# Reading an antibody interface on a colicin E3-like ribonuclease domain

One lysine stands out on this site. It sits on a loop of the target, long and positively charged, with both antibody chains gathered around it. The target is a colicin E3-like ribonuclease domain-containing protein from Pseudomonas, and the binder is an antibody Fv. The structures and the binding effects described here are all computer predictions; none has been measured.

Target sequence: MALLGRTPGGVLAGAKGVLPGNQTVAEFEKSLSRMPPGERVAQIKEAANNFSAAYGFTKDGKLSKLNGRDVYKGQDGNLYALDTQHGRFEVVSSKNGKHIGEVDFNLQKTKPSDKSGGHDLRLK

Starting antibody, heavy then light chain: VH: QVQLQQSGAELVKPGASVKISCKASGYISDFSWINWVKQRPGKGLEWIGQILPLVGLANYNGKFKGKATLTADKSSSTAYMQFSSLTSEDSAVYFCARNEELAIFYFEYWGQGTTLTVSS VL: DIQMTQTTSSLSASLGDRVSISCRASQDISDELNWYQQKPDGTVKLLIHYASDLQSGVPSRFSGSGFGTDYSLTITNLEQEDIATYFCQQDSVQPFTFGAGTKLEIK

Modelled complex:
Amino acid sequence: MALLGRTPGGVLAGAKGVLPGNQTVAEFEKSLSRMPPGERVAQIKEAANNFSAAYGFTKDGKLSKLNGRDVYKGQDGNLYALDTQHGRFEVVSSKNGKHIGEVDFNLQKTKPSDKSGGHDLRLK
Amino acid sequence: QVQLQQSGAELVKPGASVKISCKASGYISDFSWINWVKQRPGKGLEWIGQILPLVGLANYNGKFKGKATLTADKSSSTAYMQFSSLTSEDSAVYFCARNEELAIFYFEYWGQGTTLTVSS
Amino acid sequence: DIQMTQTTSSLSASLGDRVSISCRASQDISDELNWYQQKPDGTVKLLIHYASDLQSGVPSRFSGSGFGTDYSLTITNLEQEDIATYFCQQDSVQPFTFGAGTKLEIK
């Protein structure tokens, strides 16, 4: 059984085990701006992998192929499309594919919904 | 039915610490935020921050970072907010409020409020 | 941070009236605007989310409207139980922010 990034008998360590070196989200995002694009994408994908394990998200292979980017299904039923430039998720309704907003790796809402359709996902 | 019960009123001196509790009863998603809100008399409401009890993840309004500490005990369905180095500006009513689900950002359930008075 | 402005701090009306409470955001919040009611005893209740979506159990005489930066809450057929303070709140981006409130009184 996989551990959810907890220490025994203690308060859960926020983003522990998700970000390299137990960085804060702010530190991680700052470090990304200093990386070559290939390293940045690799670091973001690794963090998203650890995020999905920590928070019980599941990568959706069909939706990922359909949209040309990594798409996760959250335990809340919403879709989380990985932004490999900024290290965030675009949150999208699984019901209609419309953008709800953007969250960082602490699940803080960082941008409103984009009604232009530019962040919507194809569901079929 | 979801209910949020907060601990009772506190009267404390400047420089003290205090810990306010918020206990949930009824069914609510294990993966939803508990938020904290400050209300001073005759003033608006201020969002302090949020905690996700299942994993202990807390996010803060920068204005309150270093002033408030959010924790949770999943086994008792109780969230806590602790203040340090209290001043008269911390005198307020404090609410806990809970989102229905992770990606629902409005506050559907509210506690009754806890009055904190900081008086020399 | 997004500033939320409710320019009217108090509003006086008669039973049966129609009243509107305004709320302005300092930037476009894409309809991500909520309305809360705080009764005189201090209890808080969500009325409307996403600018116009009425919460279950809230009377249909409450409605929300608006777009971009400008929003309003409308109460028709005003009743005694509607005596309260009304707050708007944006949930477009953290930190979430509230208006200063509009107190509704019955004359």
């Amino acid at each position: 059984m996989a551990l959810l990034g907890r220490t025994p008998g203690g308060v859960l360590a926020g983003a522990k085990g998700v970000l390299p070196g137990n960085q804060t989200v702010a530190e991680f995002e700052k470090s990304l701006s200093r990386m070559p694009p290939g390293e940045r994408v690799a670091q973001i994908k690794e963090a998203a992998n650890n995020f999905s394990a920590a928070y019980g998200f599941t990568k959706d292979g069909k939706l990922s192929k359909l949209n040309g980017r990594d798409v996760y299904k959250g335990q809340d039923g919403n879709l989380y499309a990985l932004d490999t430039q900024h290290g965030r998720f675009e949150v999208v309704s699984s019901k209609n594919g419309k953008h709800i907003g953007e969250v960082d790796f602490n699940l803080q809402k960082t941008k409103p919904s984009d009604k232009s359709g530019g962040h919507d996902l194809r569901l079929k | 039915q979801v209910q949020l019960q907060q601990s009772g009123a506190e009267l404390v001196k400047p420089g003290a610490s205090v810990k306010i509790s918020c206990k949930a009863s009824g069914y609510i998603s294990d993966f939803s935020w508990i938020n904290w809100v400050k209300q001073r008399p005759g003033k608006g409401l201020e969002w302090i921050g949020q905690i996700l009890p299942l994993v202990g993840l807390a996010n803060y309004n920068g204005k309150f970072k270093g002033k408030a500490t959010l924790t949770a005990d999943k086994s008792s369905s109780t969230a806590y907010m602790q203040f340090s180095s209290l001043t008269s500006e911390d005198s307020a009513v404090y609410f806990c409020a809970r989102n229905e689900e992770l990606a629902i950002f409005y506050f559907e359930y509210w506690g009754q409020g806890t009055t904190l008075t900081v008086s020399s | 941070d997004i500033q939320m402005t409710q320019t009217t701090s108090s509003l006086s009306a008669s039973l049966g009236d129609r009243v509107s409470i305004s709320c302005r955001a300092s930037q476009d919040i894409s309809d991500e605007l909520n309305w809360y009611q705080q009764k005189p005893d201090g209890t808080v209740k969500l009325l409307i989310h996403y600018a116009s979506d009425l919460q279950s159990g809230v009377p249909s005489r409450f409605s929300g409207s608006g777009f971009g930066t400008d929003y309003s809450l409308t109460i028709t057929n005003l009743e005694q139980e509607d005596i309260a303070t009304y707050f708007c709140q944006q949930d477009s981006v953290q930190p979430f922010t509230f208006g200063a409130g509009t107190k509704l009184e019955i004359k």

Residues are numbered sequentially along each chain. The lysine is target Lys109. In the starting model, light-chain Glu32 forms a salt bridge with it, the backbone of light-chain Asp91 hydrogen-bonds to it, and heavy-chain Phe105 lies against it. Elsewhere, heavy-chain CDR-H1 and CDR-H2 cover target Tyr55, Phe57 and Asn106. Each round edits the best design so far, called the parent sequence.

## The CDR-H1 edge

What happens when heavy-chain F31S + S32T makes this loop smaller and more polar? Predicted affinity stays about the same, so the parent sequence is kept. Phe31 rests on the target's Tyr55 and Phe57, while Ser31 only grazes target Gln75. Residue 32 has no steady target contact in either form. The contacts don't explain why losing the aromatic packing costs so little.

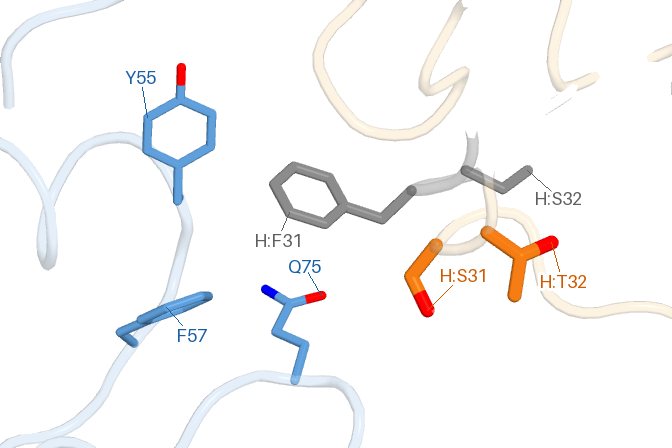
Heavy-chain F31S + S32T near target Tyr55, Phe57 and Gln75, with the old side chains in gray, the new ones in orange and the target in blue. Each close-up shows one of several predicted models, with close polar atoms joined by dashes; the text follows the consensus of the predictions, so the two can differ.

## Around target Lys109

How does the site respond to a larger aromatic on each chain, heavy-chain F105W + light-chain F96W? The pair is predicted to bind much better and becomes the parent sequence. Phe105 touches only target Lys109; Trp105 also reaches the target's Val103 and Gln108. Light-chain Phe96 has no steady contact, whereas Trp96 lies against Lys109. The broader aromatic surfaces probably cover more of the lysine and its neighbors, but the round can't divide the credit.

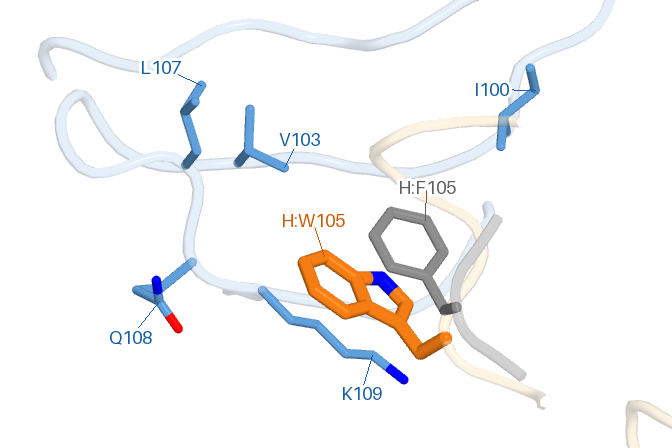
Heavy-chain F105W beside target Ile100, Val103, Leu107, Gln108 and Lys109.

What if light-chain Glu32 loses its charge but keeps its shape, in heavy-chain L54I + light-chain E32Q? The calculation disfavors the pair, and neither edit is carried forward. Gln32 still hydrogen-bonds to target Lys109 and rests on target Pro112, but the salt bridge is gone. Heavy-chain Ile54 has only a glancing contact with target Gln75, where Leu54 packs. A neutral amide likely answers the lysine's charge less well, though L54I may contribute.

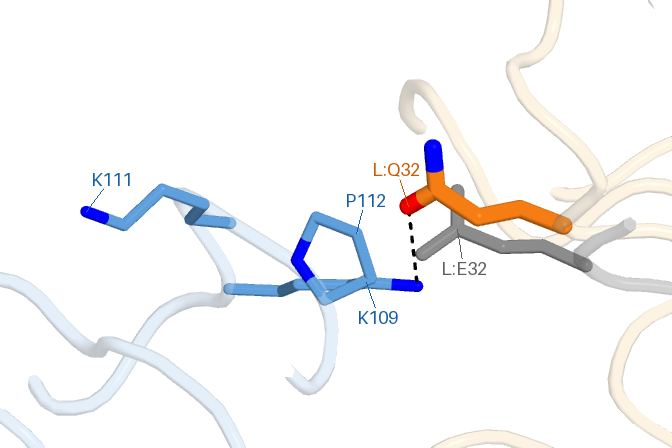
Light-chain E32Q near target Lys109, Lys111 and Pro112.

## Heavy-chain loops over target Asp76 and Asn106

Does heavy-chain N59Q + E101F suit the target? Predicted affinity falls sharply, and the parent sequence stands. Asn59 hydrogen-bonds to target Gln108; Gln59 bonds to the backbone of target Asn106 instead and packs against Gln108. Glu101 gives up a hydrogen bond to target Asn78, and Phe101 merely brushes Asp76. Phenylalanine has no polar group to replace that bond, which may be part of the loss.

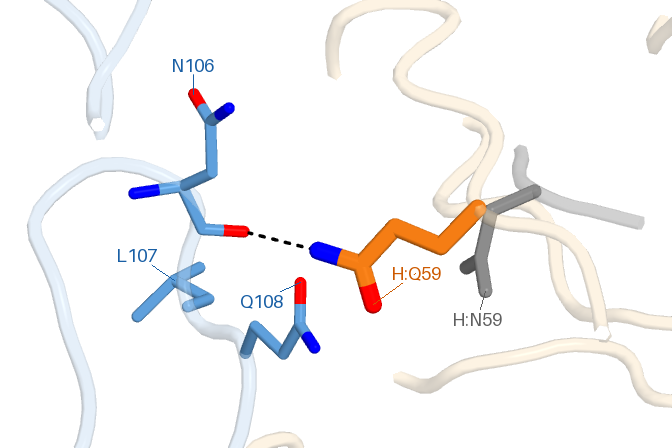
Heavy-chain N59Q near target Asn106, Leu107 and Gln108.

What do three heavy-chain edits, S29T + L57D + L102F, do together? They are predicted to bind far worse and are dropped. The model can't place this version with confidence, so there are no new contacts to interpret. In the parent, Ser29 sits at the edge of target Gln75 and Asp76, Leu57 packs against Asn106, and Leu102 covers Tyr80 and Leu107 while its backbone bonds to Asp76. Putting a charge in place of greasy Leu57 may hurt, but the edits aren't separated.

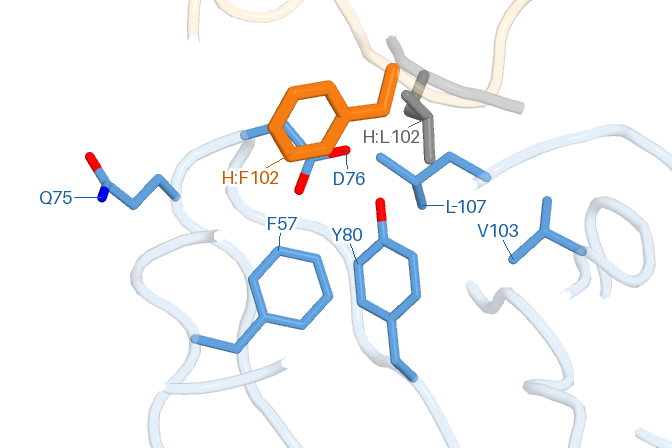
Heavy-chain L102F among target Phe57, Gln75, Asp76, Tyr80, Val103 and Leu107.

Can an arginine find a partner here, in heavy-chain S29R + light-chain Y50F? It does, yet the pair is predicted to bind worse and the parent sequence remains. Arg29 hydrogen-bonds to the backbone of target Asp76, and light-chain Phe50 stays against target Lys115 as Tyr50 did. Meanwhile, heavy-chain Phe31 loses contact with the target's Tyr55, Phe57 and Leu107. The new polar contact may not repay that packing, although a similar loss at Phe31 carried no penalty in the first round.

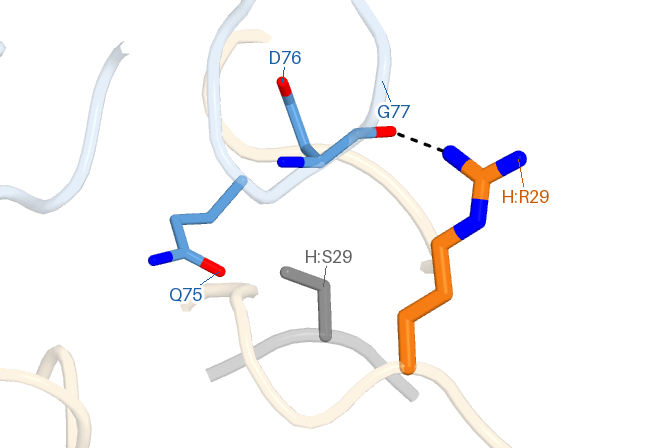
Heavy-chain S29R near target Gln75, Asp76 and Gly77.

How do the heavy-chain edits F31E + N59M + E100K fare? Worse, by the calculation, and none is kept. Phe31 spans the target's Tyr55, Phe57, Gln75, Asp76 and Leu107, while Glu31 keeps only Gln75. Met59 packs on Asn106 and Gln108 but loses asparagine's hydrogen bond to Gln108. Residue 100 goes from a slight touch on Asp76 to no steady contact. A negative side chain is probably a poor stand-in for an aromatic beside Tyr55 and Phe57.

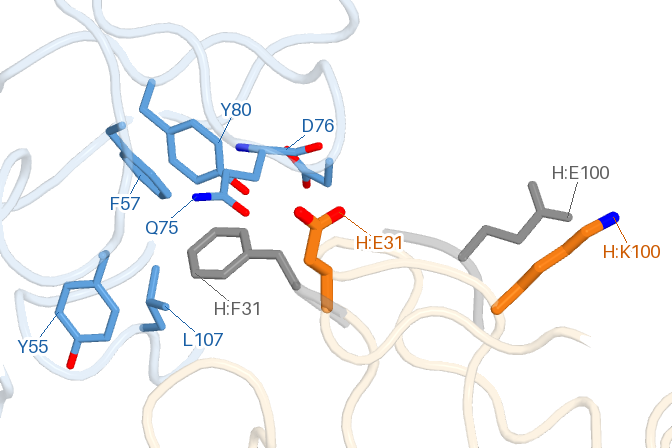
Heavy-chain F31E + E100K near target Tyr55, Phe57, Gln75, Asp76, Tyr80 and Leu107.

What about heavy-chain W33Y + A58G + E100K? Predicted affinity drops by a large margin, so the parent sequence continues. Trp33 packs against target Leu107. Tyr33 instead hydrogen-bonds to the backbone of Leu107 and Gln108 and rests on Gln108. Ala58's faint contact with target Val11 and Leu12 disappears with glycine, and Lys100 again finds no steady partner. The smaller aromatic's lost packing on Leu107 may matter more than its new polar bonds.

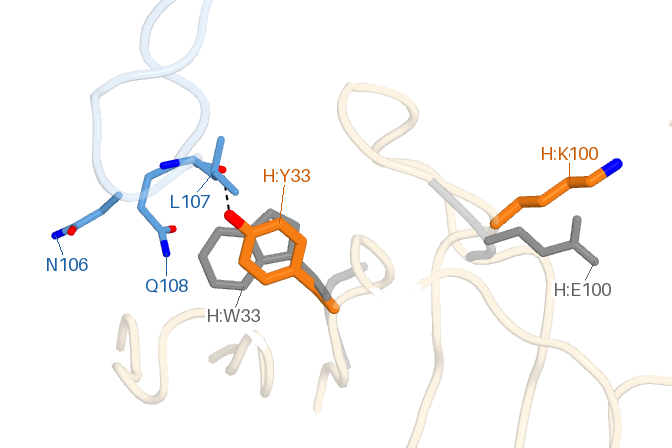
Heavy-chain W33Y + E100K near target Asn106, Leu107 and Gln108, with the old binder laid onto the new pose.

## CDR-H3, CDR-H2 and the light chain

Is a greasy residue acceptable at light-chain position 32, in heavy-chain L102I + light-chain E32L? This pair is strongly disfavored by the calculation and goes no further. The model finds no placement it trusts. The parent has Leu102 on target Tyr80 and Leu107, and Glu32 in its salt bridge with Lys109. Leucine can't form a salt bridge, a likely contributor, though L102I is also in play.

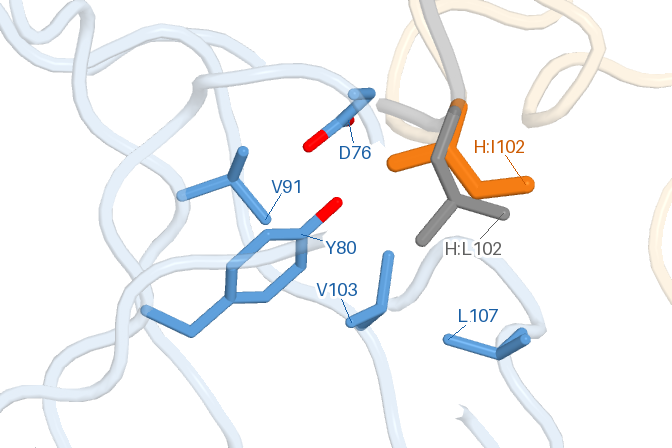
Heavy-chain L102I among target Asp76, Tyr80, Val91, Val103 and Leu107.

What if charge and aromatic trade places around Lys109, with heavy-chain W105D + light-chain D91Y? The result is predicted to bind far worse, again without a trustworthy pose, and the parent sequence is unchanged. Trp105 had covered the target's Val103, Gln108 and Lys109; Asp91 had given Lys109 both a salt bridge and a backbone hydrogen bond. Aspartate offers none of tryptophan's aromatic surface, and the loss may reflect that, the missing Asp91 charge, or both.

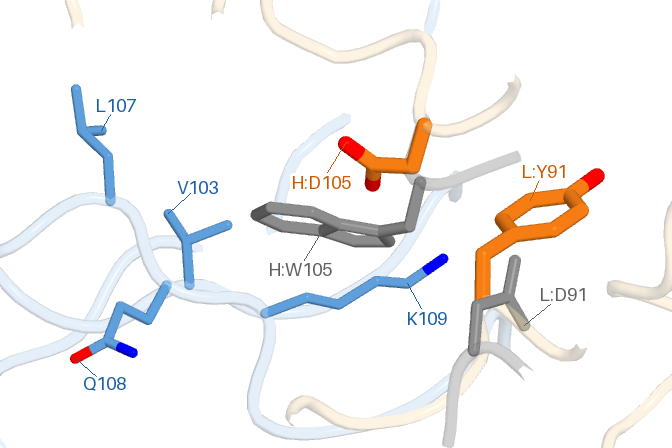
Heavy-chain W105D + light-chain D91Y near target Val103, Leu107, Gln108 and Lys109.

Does reshaping the greasy part of CDR-H2 matter, in heavy-chain V55I + L57V? The prediction barely moves, and the parent sequence is retained. Ile55 keeps Val55's contact with target Tyr55 and adds Asn106 and Leu107. Val57 shifts from Asn106 to Gly14. Phe31, however, loses Tyr55 and Leu107. All four side chains are nonpolar, so gains and losses may roughly cancel.

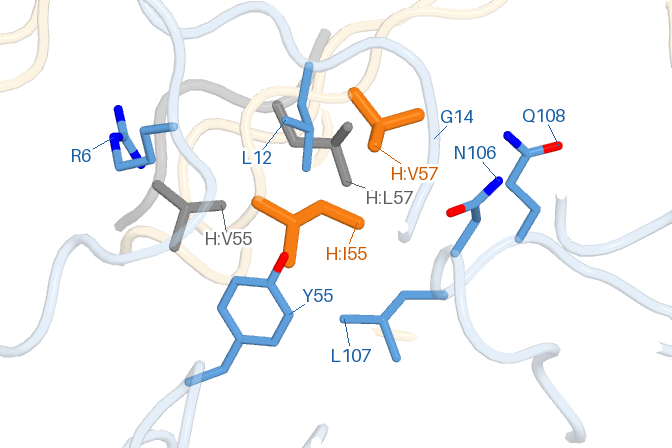
Heavy-chain V55I + L57V near target Arg6, Leu12, Gly14, Tyr55, Asn106, Leu107 and Gln108.

How does the interface take heavy-chain E101R + L102M + light-chain E32Y? Very poorly in the prediction: affinity falls far, the pose is unreliable, and nothing is carried forward. The parent's contacts at these positions are Glu101's bond to target Asn78, Leu102's packing on Tyr80 and Leu107, and Glu32's salt bridge with Lys109. Two negative side chains vanish at once, and losing the one opposite Lys109 is a plausible cause, though not an isolated one.

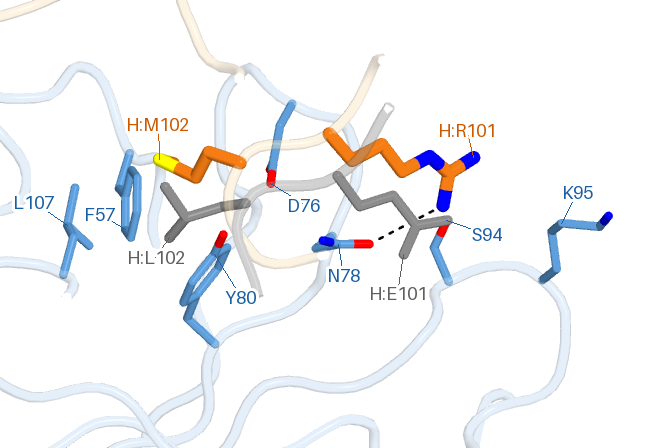
Heavy-chain E101R + L102M near target Phe57, Asp76, Asn78, Tyr80, Ser94, Lys95 and Leu107.

What follows from changing only greasy side chains, in heavy-chain L102I + A103M + light-chain V93I? The trio is predicted to bind better and becomes the new parent sequence. Ala103 touches target Val91; Met103 reaches Tyr80, Val91 and Val103. Light-chain Val93 has no steady contact, while Ile93 packs against the target's Thr110, Lys111 and Pro112. Ile102 keeps to Asp76, giving up Tyr80 and Leu107. The longer side chains at 103 and 93 probably fill space better, but credit belongs to the set. L102I, part of an earlier failure, is evidently tolerated in this company.

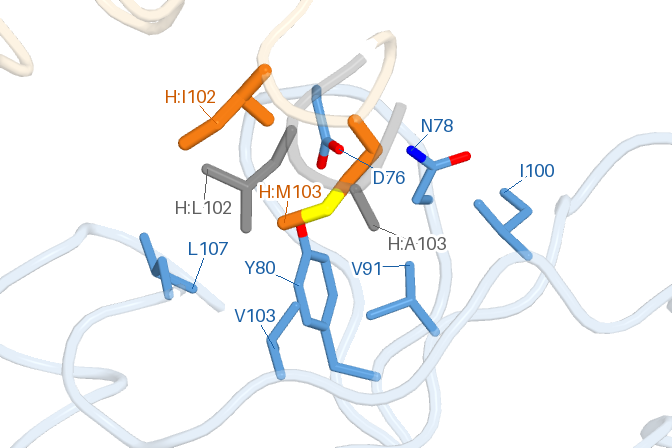
Heavy-chain L102I + A103M among target Asp76, Asn78, Tyr80, Val91, Ile100, Val103 and Leu107.

## CDR-H2 and the light-chain loops

Can more aromatic surface serve this site, in heavy-chain A58W + light-chain E32Y? Predicted affinity falls heavily, and the parent sequence stays. Trp58 does gain contacts, packing on target Ala13 and Gly14. Tyr32 still rests on Pro112 and Ser113, but it loses Glu32's salt bridge with Lys109 and hydrogen bonds to Ser113. The missing charge may outweigh the added surface.

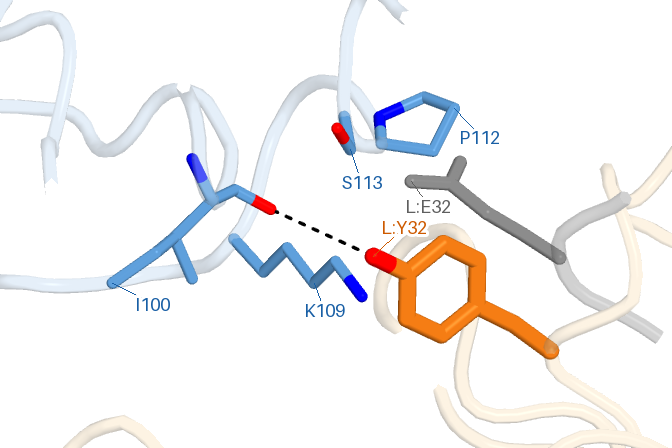
Light-chain E32Y near target Ile100, Lys109, Pro112 and Ser113.

What do heavy-chain V55A + N59T + light-chain S92H change? They are predicted to bind worse and are set aside. Ala55 still meets target Tyr55 and adds Ala13. Thr59 bonds to Gln108 but loses both of Asn59's hydrogen bonds to Asn106, one of them to its backbone. His92, like Ser92, makes only marginal contact. Threonine lacks asparagine's amide, which may explain the lost Asn106 bonds.

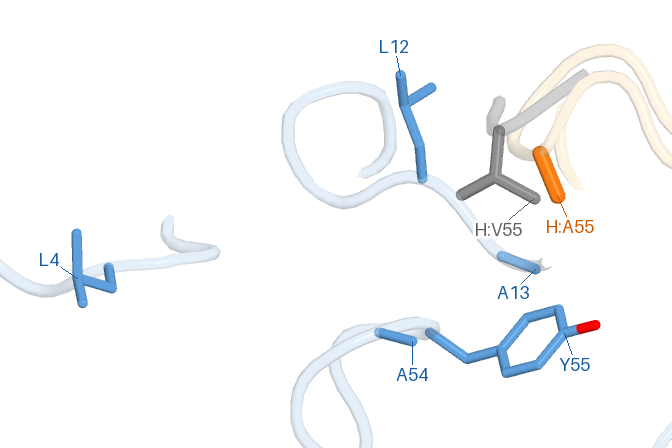
Heavy-chain V55A near target Leu4, Leu12, Ala13, Ala54 and Tyr55.

Would large aromatics do more in heavy-chain L57Y + N59W? The calculation disfavors them, and the parent sequence holds. Tyr57 packs on target Leu12 and Gly14, and Trp59 on Thr7, Leu12 and Gln108. Asn59's hydrogen bonds to Asn106 are lost, and heavy-chain Met103 leaves Tyr80. The extra bulk probably doesn't make up for the missing amide.

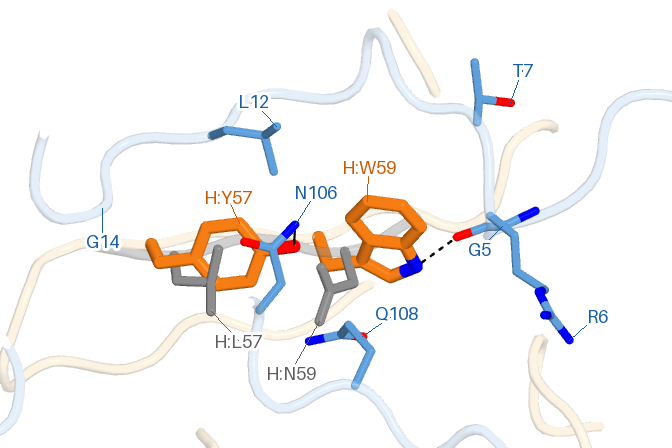
Heavy-chain L57Y + N59W near target Gly5, Arg6, Thr7, Leu12, Gly14, Asn106 and Gln108.

What if two light-chain CDR-L3 residues shrink, S92A + Q94S? The pair is predicted to bind better and is carried forward as the parent sequence. Ala92 now packs on target Pro112. Ser94 hydrogen-bonds to Gln108 and keeps the backbone-to-backbone bond with Lys109, though it loses Gln94's side-chain bond to that lysine's backbone. A small nonpolar residue plausibly suits the proline, but the two edits aren't separated.

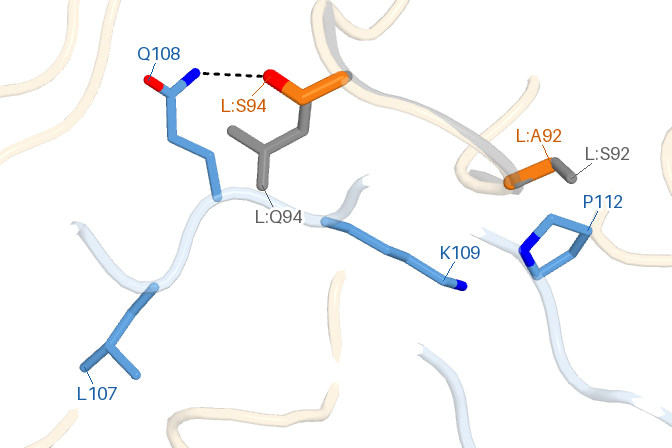
Light-chain S92A + Q94S near target Leu107, Gln108, Lys109 and Pro112.

## The whole complex

That last parent is the overall best, predicted to bind far better than the start. It carries heavy-chain L102I + A103M + F105W and light-chain S92A + V93I + Q94S + F96W.

Best design, heavy then light chain: VH: QVQLQQSGAELVKPGASVKISCKASGYISDFSWINWVKQRPGKGLEWIGQILPLVGLANYNGKFKGKATLTADKSSSTAYMQFSSLTSEDSAVYFCARNEEIMIWYFEYWGQGTTLTVSS VL: DIQMTQTTSSLSASLGDRVSISCRASQDISDELNWYQQKPDGTVKLLIHYASDLQSGVPSRFSGSGFGTDYSLTITNLEQEDIATYFCQQDAISPWTFGAGTKLEIK

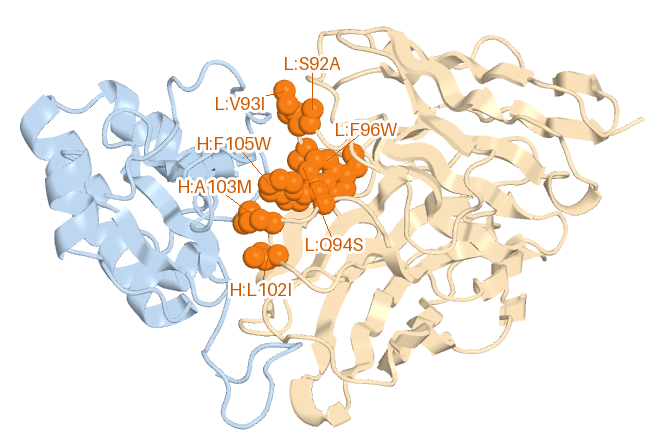
The whole final complex, with the target in pale blue, the binder in pale orange and the side chains that differ from the start as orange spheres.

## What this target wants from a binder

Above all, the predictions favor negative charge and aromatic surface around target Lys109. Light-chain position 32 wants glutamate: every round that replaced it, with glutamine, leucine or tyrosine, fared worse, though always alongside another edit. Light-chain Asp91 looks worth keeping on thinner evidence. Tryptophan suits heavy-chain 105 and light-chain 96.

Next come greasy side chains of fitting size: methionine at heavy-chain 103, and isoleucine at light-chain 93, with alanine and serine at light-chain 92 and 94. Isoleucine works at heavy-chain 102 within the best set, but that position's own preference is unsettled.

In CDR-H2, asparagine at 59 is the safest choice, since glutamine, methionine, threonine and tryptophan all appeared in disfavored rounds. Positions 55 and 57 accept modest nonpolar swaps; aspartate or tyrosine at 57 is best avoided, as are glycine and tryptophan at 58, with the usual doubt about shared rounds. In CDR-H1, Trp33 is better left alone, and Phe31 makes broad contact, though serine there cost nothing in the original background. The clearest thing to avoid is trading the charge facing Lys109 for extra bulk.